User: The target is a pyridoxamine 5'-phosphate oxidase N-terminal domain-containing protein: MARKMTVEEREAFLAEVHVGVVGVAREDGRAPLTVPIWYLYAPGGELVINTGKGSLKHRLIEAAGRISLSVQVETPPYRYVTVEGPVTAITTSAEEDLEAVAHRYLEKEAAEGFLAAMAGADEVTIRVRPEHWISSDFRE

The starting minibinder is: MEEFIKRLEKILETIDNYEAVISEIRILPPRFKGEDPKFVRSLESFLNFFQINYSDEENPDEKLRKFLKKFIKFYR

How does it sit?

Model: The binder's fourth and fifth helices lay Phe46, Phe49, Phe67, Phe71 and Phe74 along a target helix bearing Gly113, Phe114, Ala117 and Met118. Binder Asn53, Tyr54 and Asp56 add polar contacts with the target's Trp38, Glu123 and Lys57, respectively. Structures and binding changes here are all computed, not measured.

User: What do binder substitutions serine 42 to tryptophan and lysine 70 to phenylalanine do?

Model: The variant ranks worse. Ser42 lay against the target's Ala110, and Lys70 hydrogen-bonded to its Ala119 backbone, which a phenylalanine side chain cannot do. No reliable pose emerges, so the cause is uncertain.

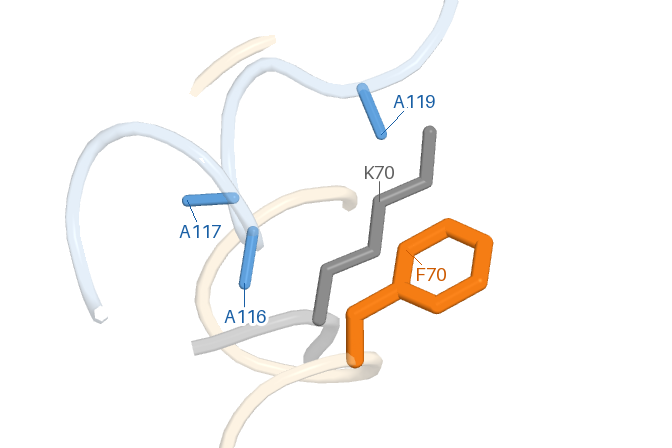
Lysine 70 to phenylalanine, overlaid on the starting pose near target Ala117 and Ala119, with the old side chain gray, the new orange and the target blue. Throughout, dashed lines are the polar contacts of just the one model drawn; a bond that most other predictions lack is treated as absent in the text.

User: Aspartate 56 to threonine, with lysine 70 to leucine?

Model: Computed binding goes down, and the placement is unresolved. Removing both charges may cost Asp56's salt bridge to target Lys57 and Lys70's hydrogen bond.

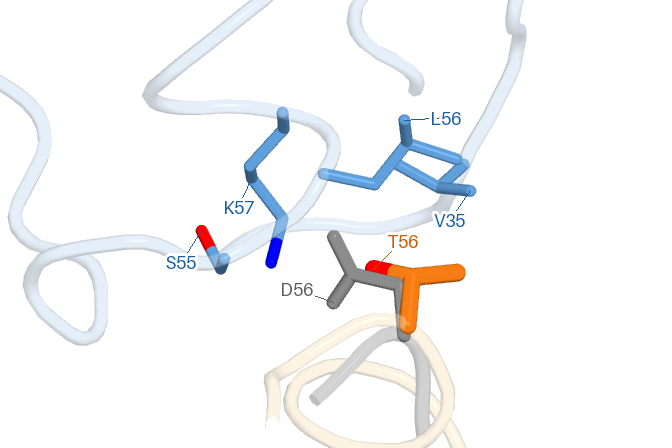
Aspartate 56 to threonine, overlaid on the starting pose near target Leu56 and Lys57.

User: Serine 42 to tyrosine and glutamate 58 to proline?

Model: Predicted affinity increases, making this the current lead. Tyr42 reaches beyond the target's Ala110 to pack on Glu107 and hydrogen-bond to Glu109, while binder Arg41 gains a salt bridge to target Glu107. Pro58 only grazes the target, but might stiffen its own loop.

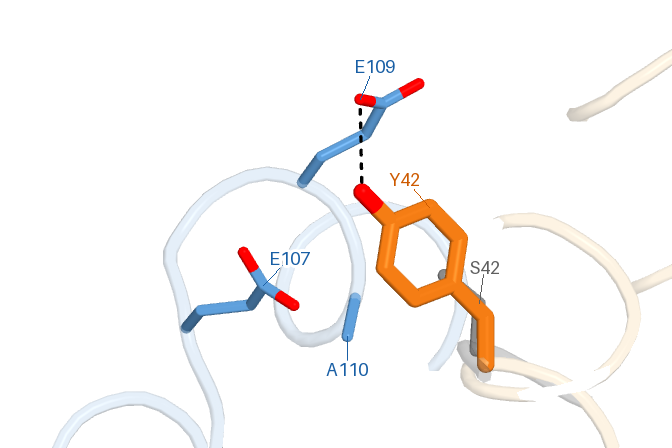
Serine 42 to tyrosine, with target Glu107, Glu109 and Ala110.

User: Asparagine 53 to aspartate, plus phenylalanine 74 to glutamate?

Model: This ranks far worse, with no dependable pose. Aspartate cannot donate a hydrogen bond as Asn53 could to the target's Trp38 backbone, and glutamate might be repelled by target Glu112, where Phe74 packed.

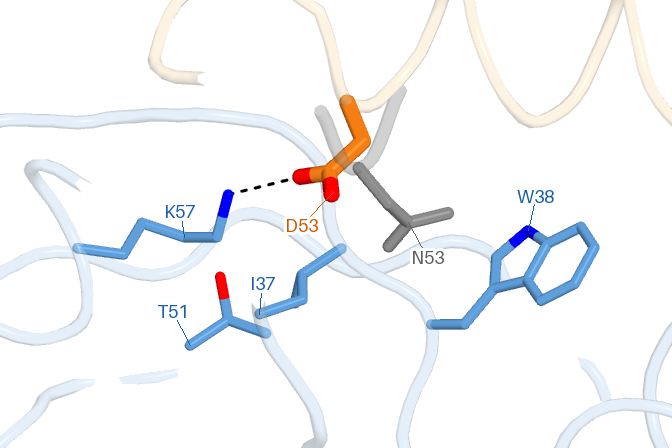
Asparagine 53 to aspartate, with target Trp38 and Lys57.

User: Phenylalanine 49 to tyrosine, isoleucine 52 to leucine and phenylalanine 67 to isoleucine?

Model: Together they are predicted to impair binding. Tyr49 loses the target's Met118, Ile67 loses Ala121, and Leu52 trades Ile37 for Trp38. Binder Asn53's hydrogen bond to target Trp38 also disappears, suggesting a looser fit.

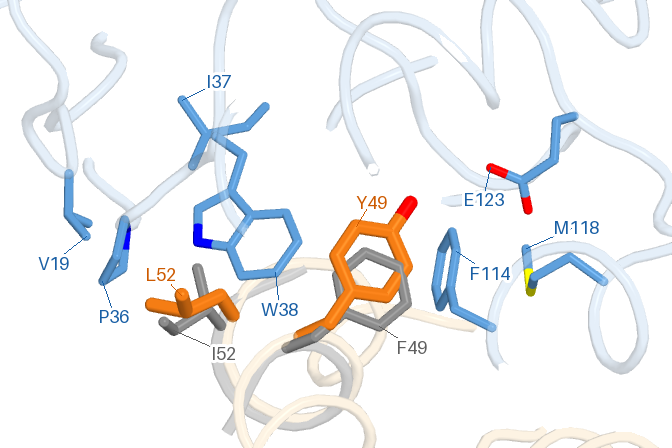
Isoleucine 52 to leucine and phenylalanine 49 to tyrosine, with target Pro36, Trp38 and Phe114.

User: Phenylalanine 46 to leucine and phenylalanine 74 to leucine?

Model: Computed binding goes down sharply. The rings covered the target's Phe114 and Ala117, and Glu112, Gly113 and Ala116, respectively. Without a trustworthy pose, neither loss can be singled out.

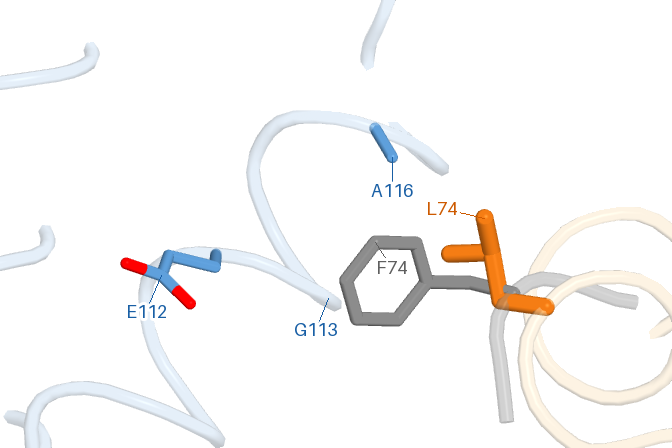
Phenylalanine 74 to leucine, with target Glu112, Gly113 and Ala116.

User: Arginine 41 to leucine, with phenylalanine 49 to aspartate?

Model: The pair ranks worse and leaves the pose uncertain. Leucine cannot keep the salt bridge to target Glu107, and aspartate probably suits the hydrophobic patch of target Trp38, Phe114 and Met118 poorly.

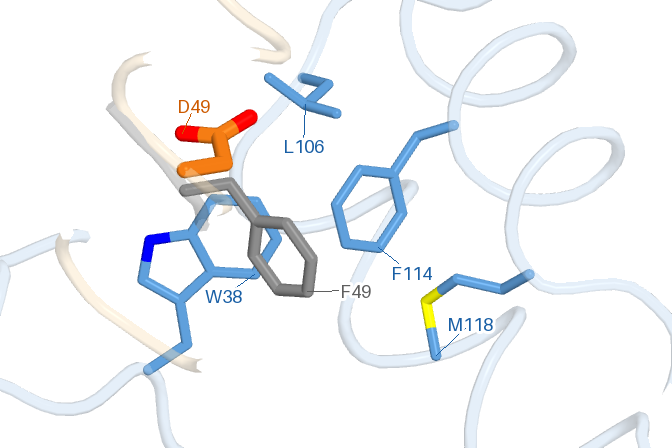
Phenylalanine 49 to aspartate, with target Trp38, Phe114 and Met118.

User: Phenylalanine 49 to tyrosine, this time with phenylalanine 67 to proline?

Model: It is predicted to bind more tightly and becomes the current lead. Tyr49 keeps the hydrophobic patch and adds a hydrogen bond to target Glu123, absent in its earlier trial, so context seems to matter. Pro67, though usually awkward in a helix, still touches the target's Ala117 and Met118.

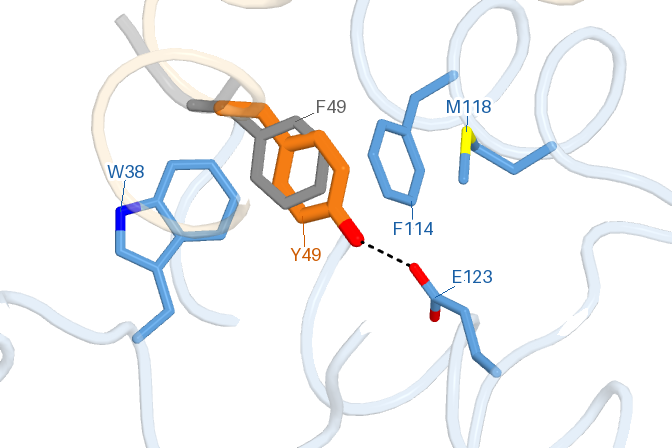
Phenylalanine 49 to tyrosine, with target Trp38, Phe114, Met118 and Glu123.

User: Asparagine 53 to aspartate and proline 67 to alanine?

Model: Predicted affinity decreases greatly. Asp53 gains a salt bridge to target Lys57, but loses the Trp38 backbone bond and sits near the like-charged Glu123, whose bond with binder Tyr49 breaks. Ala67 loses target Met118.

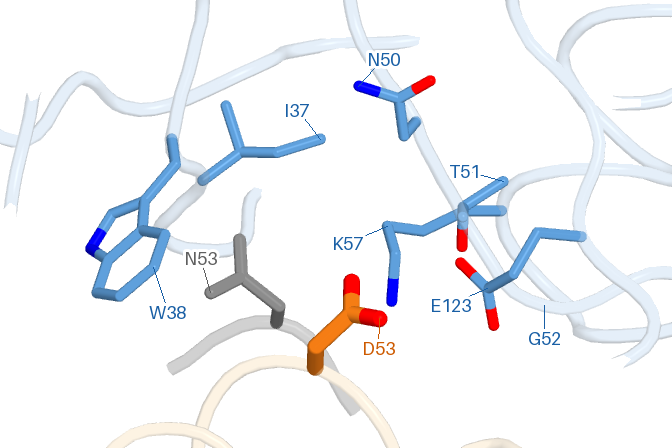
Asparagine 53 to aspartate, with target Trp38, Lys57 and Glu123.

User: Phenylalanine 46 to leucine with proline 67 to alanine?

Model: This ranks better and is now the current lead. Leu46 retains the target's Phe114, Ala117 and Met118, while Ala67 touches only Ala117. These contacts don't explain the gain, though alanine may steady the helix. The result points toward Asp53 in the previous trial's decline.

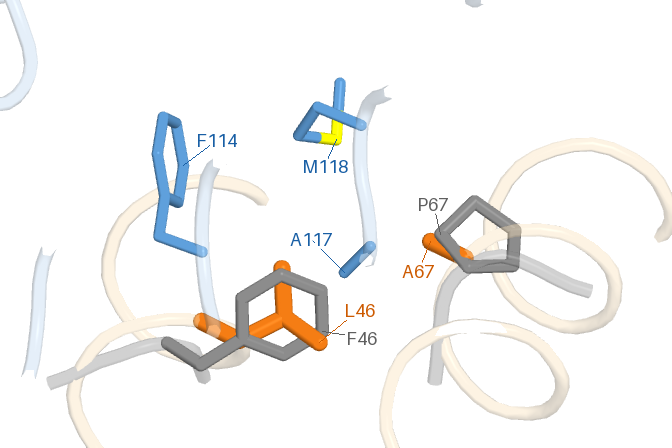
Phenylalanine 46 to leucine and proline 67 to alanine, with target Phe114, Ala117 and Met118.

User: Aspartate 56 to asparagine, phenylalanine 74 to tyrosine and tyrosine 75 to alanine?

Model: They are predicted to impair binding severely, and no clear pose results. Losing the charge that paired with target Lys57, or altering the rings over target Gly113, could be responsible.

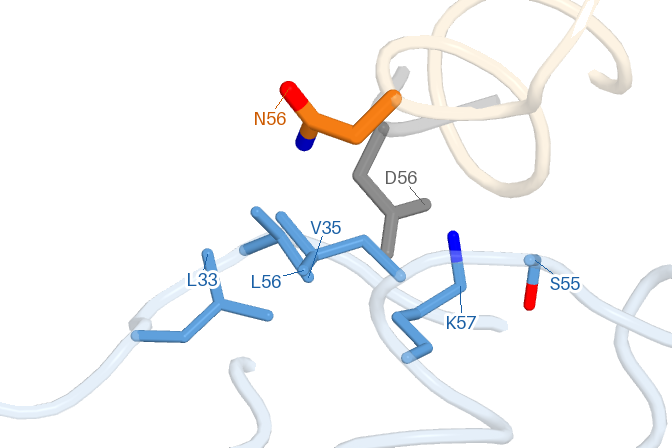
Aspartate 56 to asparagine, with target Ser55, Leu56 and Lys57.

User: Leucine 46 to phenylalanine and phenylalanine 71 to tryptophan?

Model: Computed binding goes down steeply. Trp71 gains no partners beyond the target's Gly113 and Ala117, binder Phe46 and Phe50 lose target Met118, and Tyr49 loses its hydrogen bond. The added bulk may prevent close seating.

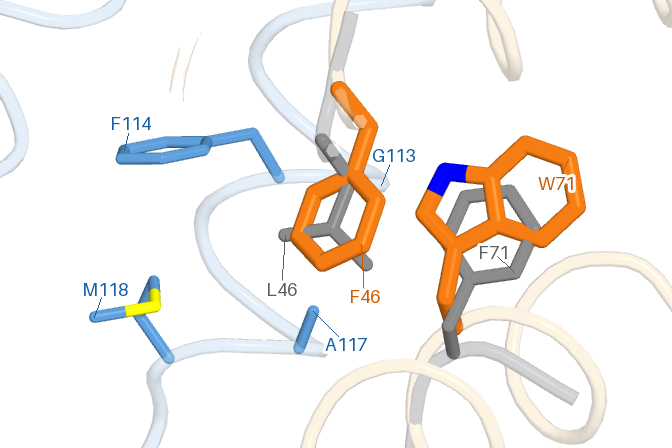
Leucine 46 to phenylalanine and phenylalanine 71 to tryptophan, with target Gly113, Phe114 and Ala117.

User: Tyrosine 54 to arginine, plus glutamate 57 to serine?

Model: The variant is predicted to bind much more weakly. Arg54 forms a salt bridge with target Glu123, but loses the packing on target Gly52, and binder Tyr49's bond to Glu123 goes too. Ser57 only brushes the target. Charge pairing apparently cannot offset the losses.

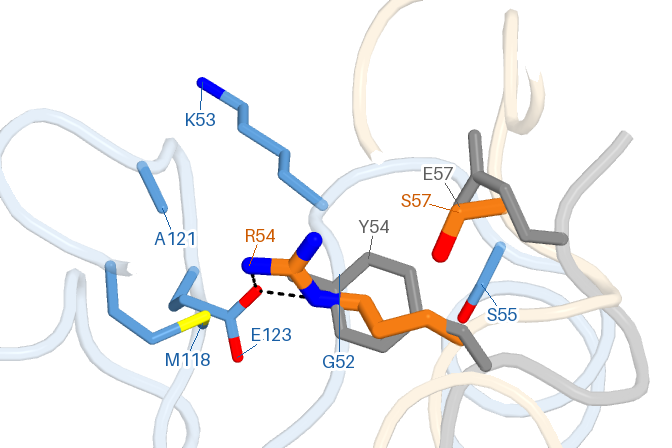
Tyrosine 54 to arginine and glutamate 57 to serine, with target Gly52, Ser55 and Glu123.

User: Serine 45 to glutamate and glutamate 57 to alanine?

Model: Computed binding goes up, so both enter the current lead. Glu45 keeps serine's contact with target Leu106, and Ala57 settles against target Ser55. Binder Tyr42 gains a hydrogen bond to target Glu107, while binder Ile52 loses packing, suggesting a shift in seating.

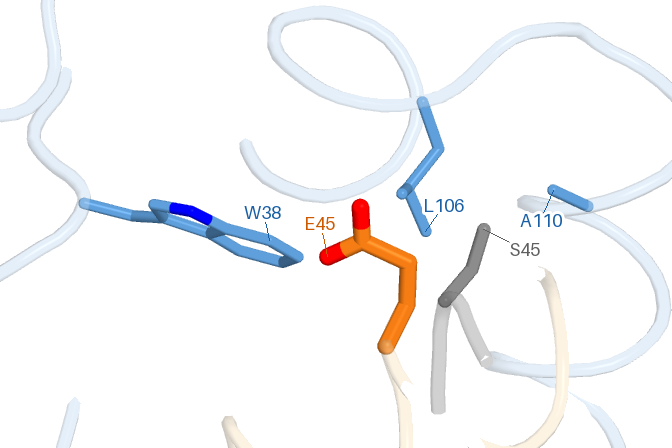
Serine 45 to glutamate, with target Trp38, Leu106 and Ala110.

User: Asparagine 53 to aspartate with phenylalanine 74 to histidine?

Model: This ranks far worse. In the current lead, Asn53 hydrogen-bonds to the target's Thr51 and Lys57. Aspartate keeps both partners but again approaches target Glu123, making repulsion a likely cause. His74 preserves phenylalanine's contacts.

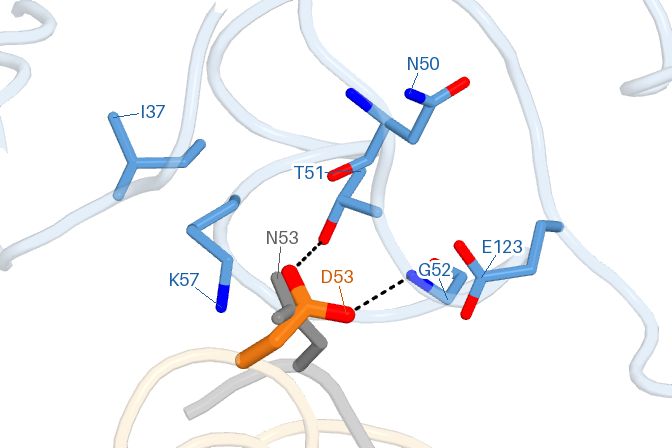
Asparagine 53 to aspartate, with target Thr51, Lys57 and Glu123.

User: Tyrosine 49 to isoleucine and aspartate 56 to asparagine?

Model: Predicted affinity decreases markedly, without a credible pose. Isoleucine lacks the ring that covered the hydrophobic patch and the hydroxyl that reached target Glu123. Asn56 may also disturb the contacts with target Ser55 and Leu56.

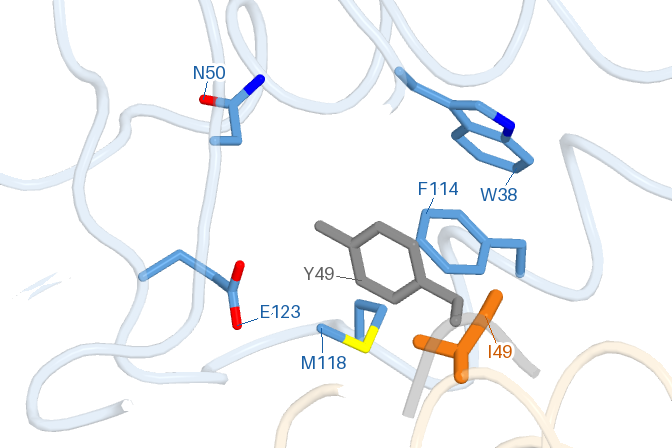
Tyrosine 49 to isoleucine, with target Trp38, Phe114 and Glu123.

User: Tyrosine 42 to phenylalanine and phenylalanine 74 to methionine?

Model: Much weaker binding is predicted, and the placement is unclear. Phe42 lacks the hydroxyl for target Glu107 and Glu109, and Met74 removes the flat ring over target Gly113. Either could matter.

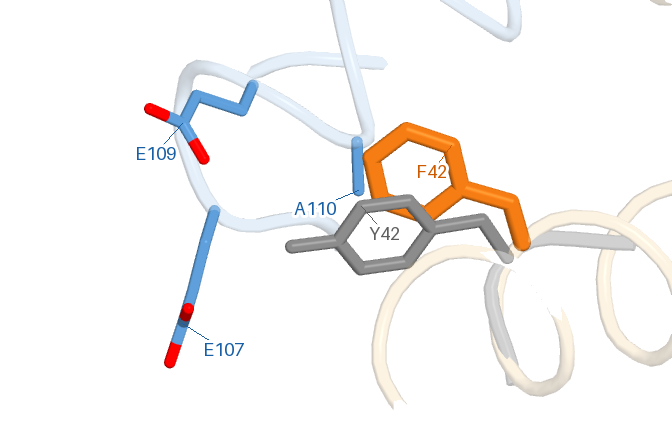
Tyrosine 42 to phenylalanine, with target Glu107, Glu109 and Ala110.

User: Valine 21 to isoleucine, arginine 65 to lysine and phenylalanine 74 to histidine?

Model: These are predicted to improve binding and join the current lead. Positions 21 and 65 make no lasting target contact, and His74 packs on the target's Glu112, Gly113 and Ala116 as before, leaving the gain unexplained. Histidine's tolerance here further implicates Asp53 in their earlier pairing.

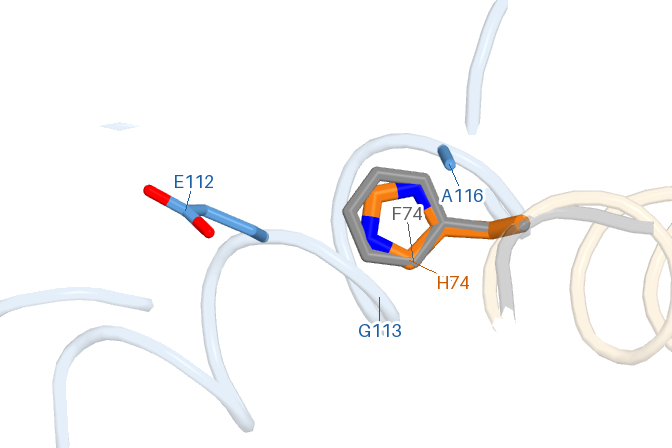
Phenylalanine 74 to histidine, with target Glu112, Gly113 and Ala116.

User: Which design ranks best overall?

Model: That last one, which ranks far better than the start and has a confidently predicted interface: MEEFIKRLEKILETIDNYEAIISEIRILPPRFKGEDPKFVRYLEELLNYFQINYSDAPNPDEKLKKALKKFIKHYR

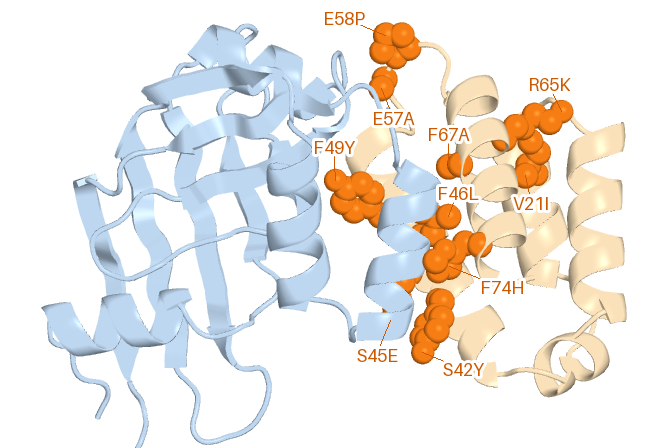
The final complex, with the target pale blue, the binder pale orange and side chains differing from the start as orange spheres.

User: What does this target want from a binder?

Model: The predictions favor close hydrophobic packing on the target's Phe114, Ala117 and Met118, supplied by binder Leu46, Tyr49, Phe50, Ala67 and Phe71. Flat rings at binder positions 74 and 75 cover target Gly113, with histidine or phenylalanine suiting 74.

At the acidic edges, they favor tyrosines that both pack and hydrogen-bond: binder Tyr42 at target Glu107 and Glu109, supported by binder Lys38 and Arg41, and binder Tyr49 and Tyr54 at target Glu123. They also favor a neutral Asn53 beside target Thr51, with binder Asp56 and Lys70 retained for their bonds to the target backbone.

The clearest thing to avoid is aspartate at binder position 53. Variants that remove the ring at 49 or 74, replace Tyr42 or Tyr54, or enlarge 46 and 71 together also rank worse, though every trial combines substitutions, so individual roles remain inferences.